Redesigning a minibinder against a CesT family chaperone

A tryptophan flanked by glycine and alanine on one face of a helix is the most distinctive residue of this site. It belongs to a CesT family type III secretion system chaperone from an unclassified Hydrogenophaga, the target of an 87-residue minibinder. All structures and binding outcomes here were predicted by computation, and none was measured.

Target sequence: MKHESPPPPPHGRDAFASLINATCERVGVAPAHAWLNLDVKNHQCATFQVDGVECIVSHRSIDPDALFIHCVFGQVPEARSAEALLALLQLNMAMYGGGSPTFGADTARNLLLCVEERLQDMRAEDLGQRLEHLAMQALGWRKAWLTHA

Starting binder: MRKEIIDYFIKVAEEGRDDEEEVYNYLKENVKDEELKDAAIIGYGLVNRIANKKIKKTKSSKEKRKIYRQLYKVSKAYFKVLEEVLS

Residues numbered above 87 are the target's, and the rest are the binder's unless stated otherwise. The tryptophan, Trp141, initially met Tyr44, Phe79 and Leu82. The binder's fourth helix ran along the target helix bearing it, placing Tyr68 against Gln129, Arg130 and His133, and Tyr72 against Met136. Its third helix faced Leu91 and Met95. Each step altered the current lead, the best design so far, and was judged against it.

The first step combined L46Q with Y72F, and predicted affinity increased. Gln46 only grazed Ala94, as the leucine had, while Phe72 kept Met136 and added Glu132 and His133. The binder shifted, giving Arg65 a salt bridge to Glu125 and bringing Lys76 onto Met136, while Tyr44 left Leu91 and Met95. The benefit could not be assigned to either change alone, and both were carried forward.

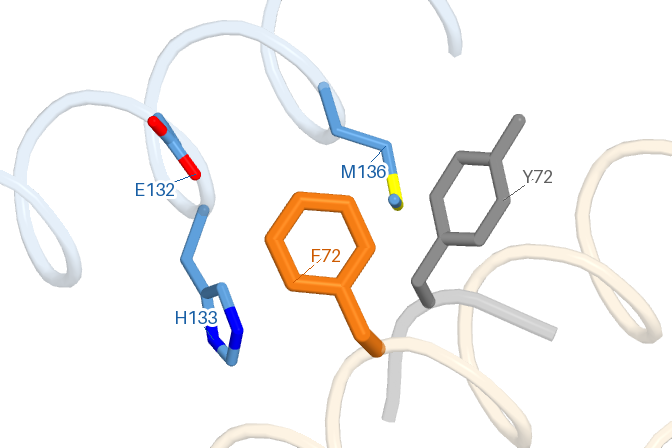
Y72F beside target Glu132, His133 and Met136, with the old side chain gray, the new one orange and target residues blue. These views use one predicted model apiece and draw its polar contacts as dashes; some don't hold up in repeat predictions, and the text doesn't count them.

G45N with N48P ranked far lower. Gly45 had lain at the edge of Ala94 and Met95, and Asn48 had rested on Met95, but the variant could not be placed reliably. Proline tends to break a helix, and asparagine needs more room than glycine, so either could have been responsible.

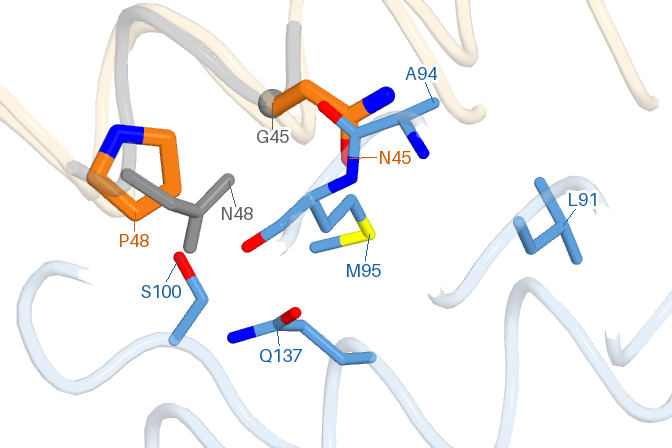
N48P and G45N, overlaid on the earlier pose, near target Leu91, Ala94 and Met95.

G45L alone was predicted to impair binding severely. No dependable complex emerged, although the glycine had made only slight contact with Ala94 and Met95. Since both replacements fared badly, this part of the helix probably approached the target too closely to accept a sizeable side chain.

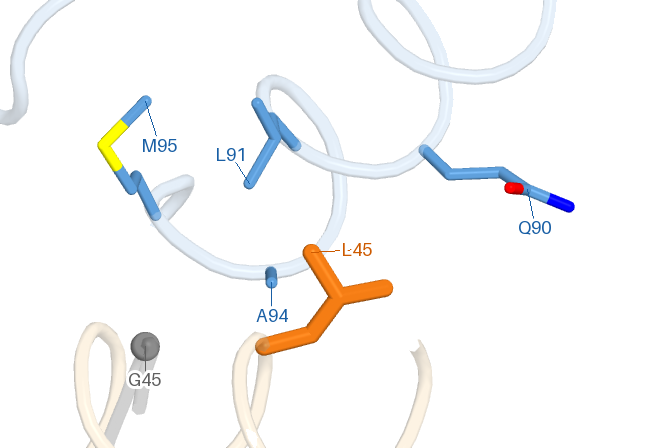
G45L with target Gln90, Leu91, Ala94 and Met95.

R65L left predicted affinity about the same. Leucine gave up the salt bridge to Glu125 but still lay against that residue and also reached Gln129. The charge pair therefore seemed dispensable, or replaceable by other contacts. The current lead kept its arginine.

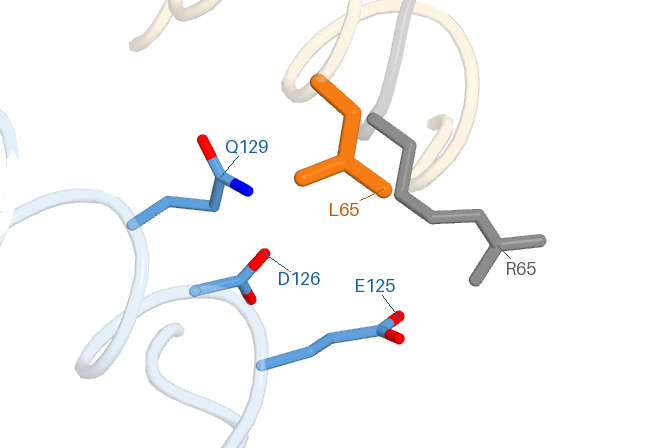
R65L with target Glu125, Asp126 and Gln129.

With R49M and Y68L, predicted affinity decreased. Met49 stayed on Met95 but could not make arginine's hydrogen bond to the Tyr96 backbone. Leu68 held only Arg130, where the tyrosine had also covered Gln129 and His133, and the salt bridge from Lys64 to Asp126 disappeared. Any of these losses might have outweighed a new bridge from Arg65 to Asp126.

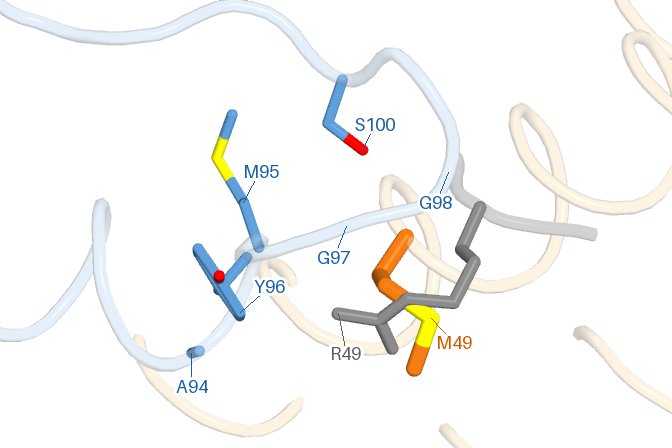
R49M near target Ala94, Met95 and Tyr96.

The next step, K53N with K76V, was predicted to be very harmful. Lys53 had just brushed Gly98, and Lys76 had leaned on Met136; the variant had no trustworthy placement. Valine is short and poorly suited to helices, which may have mattered, but it was not tested separately.

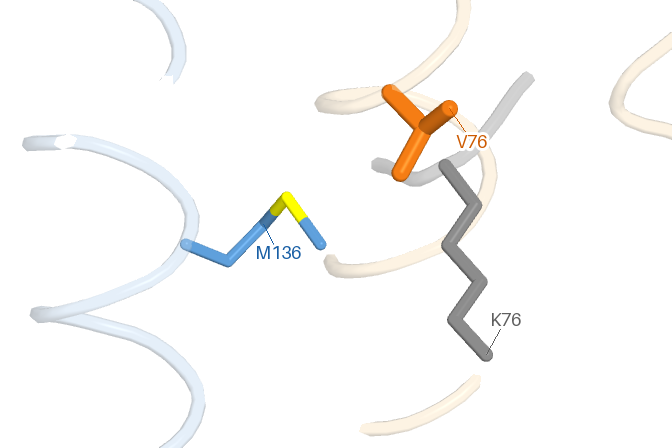
K76V beside target Met136.

For K64H with K76M, predicted affinity was far lower. Lys64 had paired with Asp126, and Lys76 had touched Met136, but the new complex was too uncertain to read. Histidine, shorter and mostly uncharged, would be a poor substitute in that salt bridge, though the methionine could have contributed too.

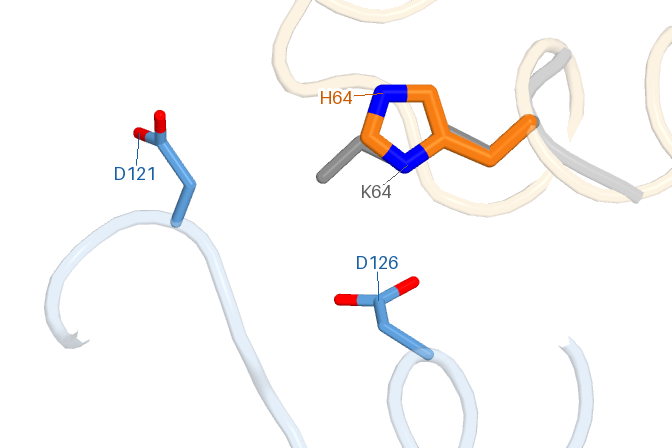
K64H, overlaid on the earlier pose, with target Asp121 and Asp126.

L71V and E83F together ranked far below the current lead. Leu71 had sat against His133, and the binder's Glu83 had formed a salt bridge with Lys143. No reliable arrangement remained, perhaps because valine fell short of the first contact or because phenylalanine removed the charge from the second.

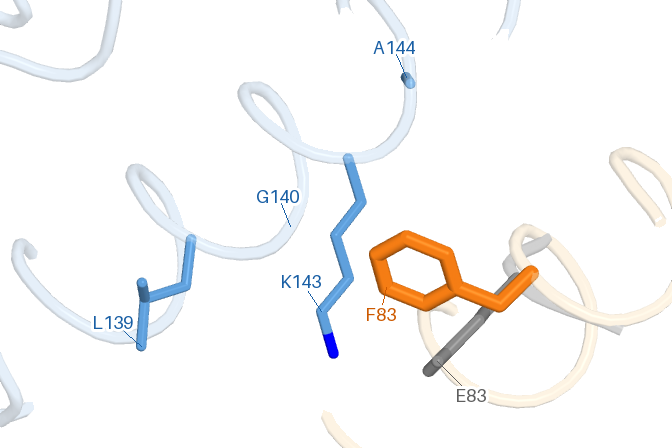
E83F, overlaid on the earlier pose, near target Gly140, Lys143 and Ala144.

R65H with L82I was predicted to impair binding. His65 traded Glu125 for Gln129, and Ile82 scarcely reached Ala144, which the leucine had contacted well. Losing the Glu125 bridge had been harmless in the R65L prediction, so histidine itself or the looser fit of isoleucine seemed a likelier cause.

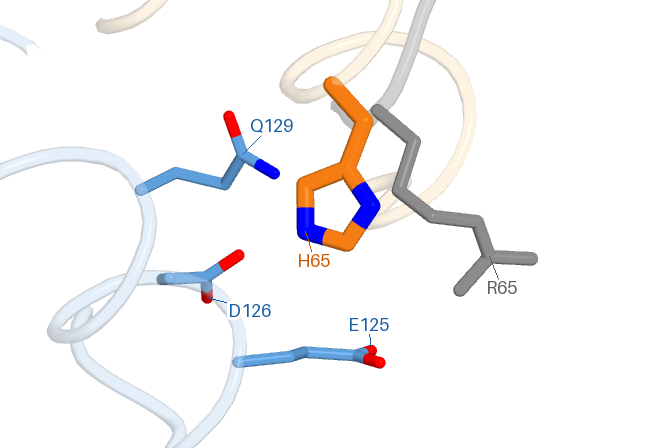
R65H with target Glu125, Asp126 and Gln129.

On its own, E83V sharply decreased predicted affinity. The glutamate's pairing with Lys143 was removed, and the binder found no convincing position. Both hydrophobic replacements here had now appeared in low-ranking designs, suggesting a preference for an acid opposite that lysine.

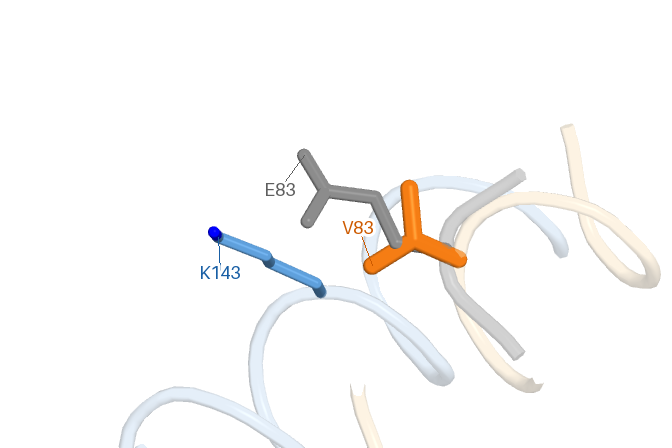
E83V, overlaid on the earlier pose, beside target Lys143.

K76M returned alongside F79L, and the design ranked far lower. Lys76 had lain on Met136, while Phe79 had spanned Gln137, Gly140 and Trp141; the variant's contacts could not be established. Glycine leaves a hollow on a helix that a flat ring can cover, so losing the ring was a plausible cause, although this step did not isolate it.

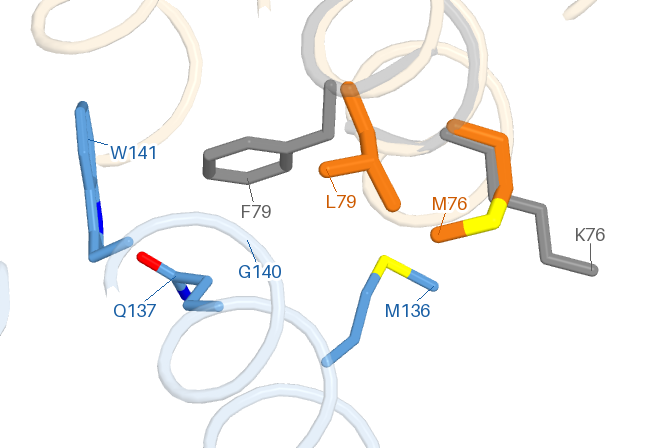
F79L and K76M, overlaid on the earlier pose, with target Met136, Gln137, Gly140 and Trp141.

N52L with K64M gave much lower predicted affinity. Asn52 had touched Gly99 in a target loop, and Lys64 had bridged to Asp126. With both made hydrophobic, no credible complex was predicted. That fitted a need for positive charge at position 64, but Lys64 had again been changed in company.

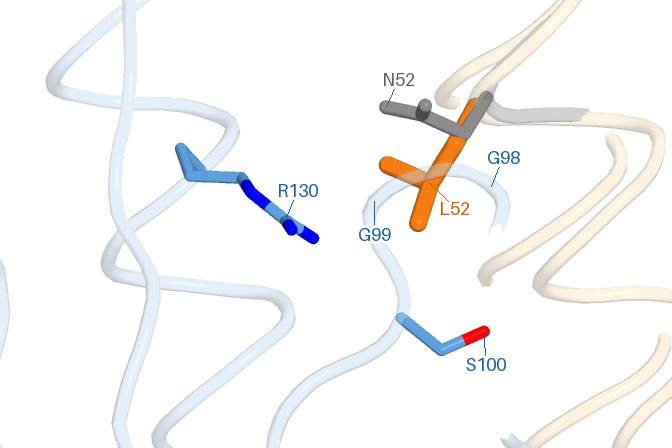
N52L, overlaid on the earlier pose, near target Gly98, Gly99, Ser100 and Arg130.

Y44H with L82F was predicted to be strongly harmful. His44 lost the tyrosine's contact with Trp141 and only skimmed Gln137. Phe82 reached Trp141 as well as Ala144, but Leu86 came away from Ala144 and His148. The larger ring may have displaced the helix end, or histidine may have been too polar for its surroundings.

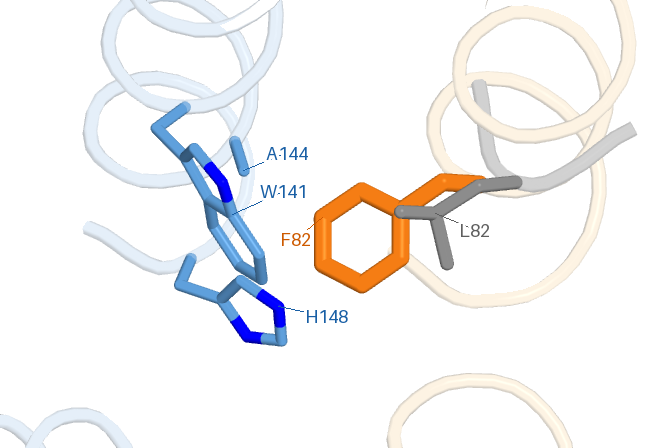
L82F with target Trp141, Ala144 and His148.

When N48W was paired with Y68S, predicted affinity decreased steeply. Asn48 had rested on Met95, and Tyr68 had stretched across Gln129, Arg130 and His133, but the variant's position on the target was unresolved. Tryptophan may have been too bulky for the space beside Met95, and serine would leave most of the tyrosine's surface uncovered. Both designs lacking that ring had ranked lower, though each carried a second change.

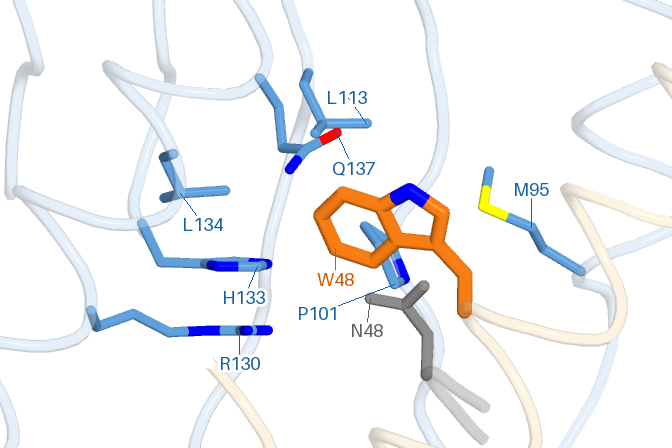
N48W near target Met95, Arg130, His133 and Gln137.

N30R with Y44F ranked higher and became the current lead. Position 30, in the binder's second helix, made no lasting target contact before or after, and Phe44 exchanged Trp141 for light touches on Leu91 and Gln137. These contacts did not explain the gain, and neither change was tried alone. Elsewhere, hydrogen bonds appeared from the Lys59 backbone to Arg123 and from Ser61 to Asp126, while Arg65 no longer rested on Glu125, nor Phe72 on Glu132.

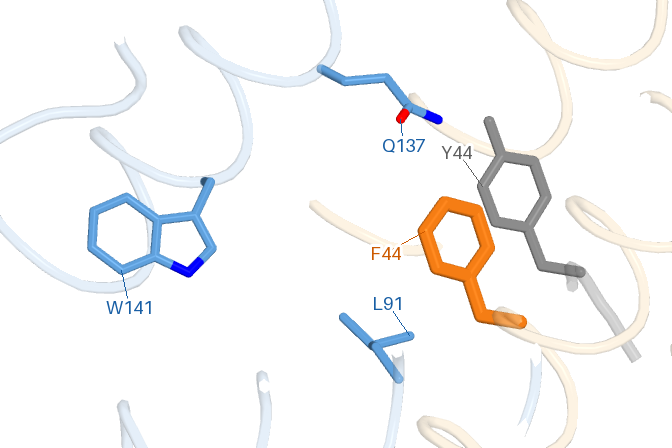
Y44F with target Leu91, Gln137 and Trp141.

F79L, now tried by itself, was predicted to impair binding severely. Without the phenylalanine lying across Gln137, Gly140 and Trp141, the binder could not be seated with any certainty. Leucine is hydrophobic too, so the ring's breadth and flatness were probably what suited the hollow beside the tryptophan. This change could also have accounted for the earlier result with K76M.

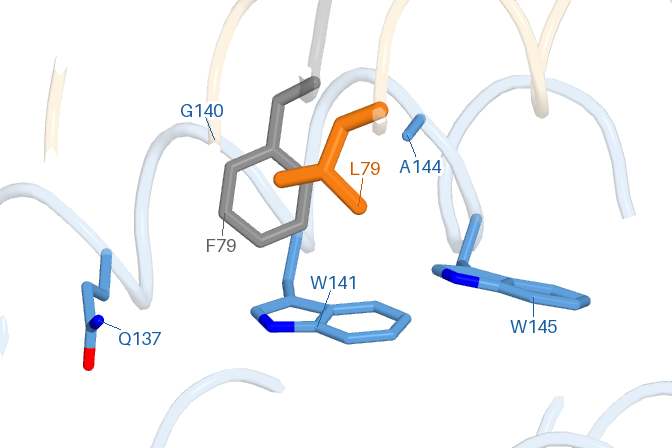
F79L with target Gln137, Gly140, Trp141, Ala144 and Trp145.

F72D was predicted to improve binding and was carried forward. The phenylalanine had by then been resting only on Met136; aspartate kept that contact and added a hydrogen bond to His133. A carboxylate is a good partner for histidine, and the new bond may have been worth more than the ring's bulk. The gain came even though Lys64 lost a hydrogen bond to the Asp121 backbone and Leu86 left Ala144.

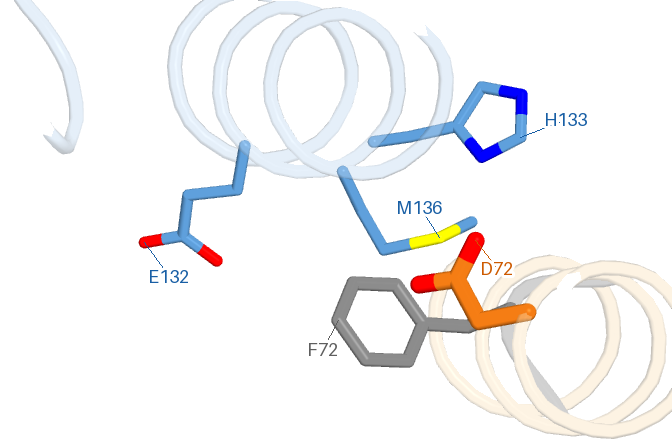
F72D beside target Glu132, His133 and Met136.

R65N with S87I ranked far lower. In the current lead, Arg65 lay against Gln129, hydrogen-bonded to it through the backbone and formed a salt bridge with Glu132. Asn65 still lay against Gln129 but made neither polar link. At the binder's tip, Ser87 had grazed the target's Arg80 and His148, whereas Ile87 grazed only His148, and Leu82 lost Trp145. Since leucine had been tolerated at position 65 in an earlier lead, the cause might have been the newer Glu132 bridge, asparagine's weak helix preference or a disturbed helix end.

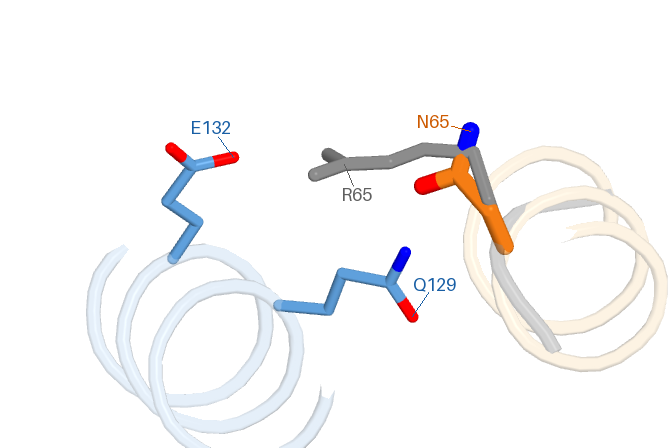
R65N with target Gln129 and Glu132.

The best design overall was the one produced by the F72D step. It differed from the starting binder by N30R, Y44F, L46Q and Y72D, ranked far higher, and had a confidently predicted interface.

Final binder: MRKEIIDYFIKVAEEGRDDEEEVYNYLKERVKDEELKDAAIIGFGQVNRIANKKIKKTKSSKEKRKIYRQLDKVSKAYFKVLEEVLS

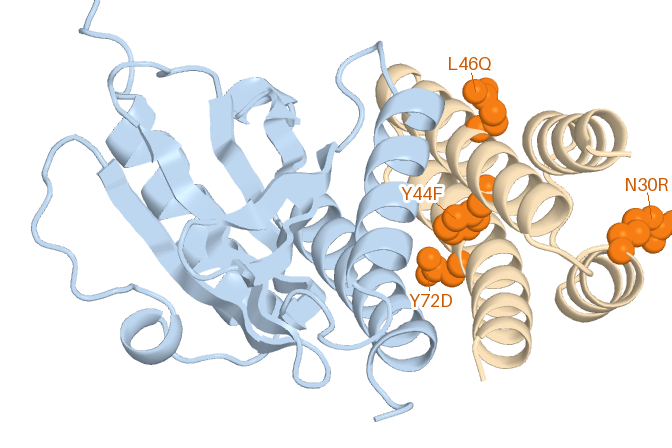
The whole final complex, with the target pale blue, the binder pale orange and the side chains that differ from the start as orange spheres.

Taken together, the predictions favored a binder whose fourth helix followed the target helix from Glu125 to Trp145, with its third helix close against Leu91, Ala94 and Met95. The clearest preferences came from single changes: an aromatic ring at binder position 79 over Gly140 and Trp141, glutamate at 83 opposite Lys143, glycine at 45 where room seemed scarce, and aspartate rather than phenylalanine at 72 beside His133.

Paired changes gave weaker support for tyrosine at 68, lysine at 64 facing Asp126, leucine at 82 against Ala144, phenylalanine at 44 and a modest side chain at 48. Gln46, which ended up hydrogen-bonded to the Ala94 backbone, was never tested alone. Position 65 accepted arginine or leucine when the two were compared, whereas designs with histidine or asparagine there ranked lower. Above all, the predictions argued against crowding the third helix near Met95, shrinking the rings at 68 and 79, and removing the charges that faced Asp126 and Lys143.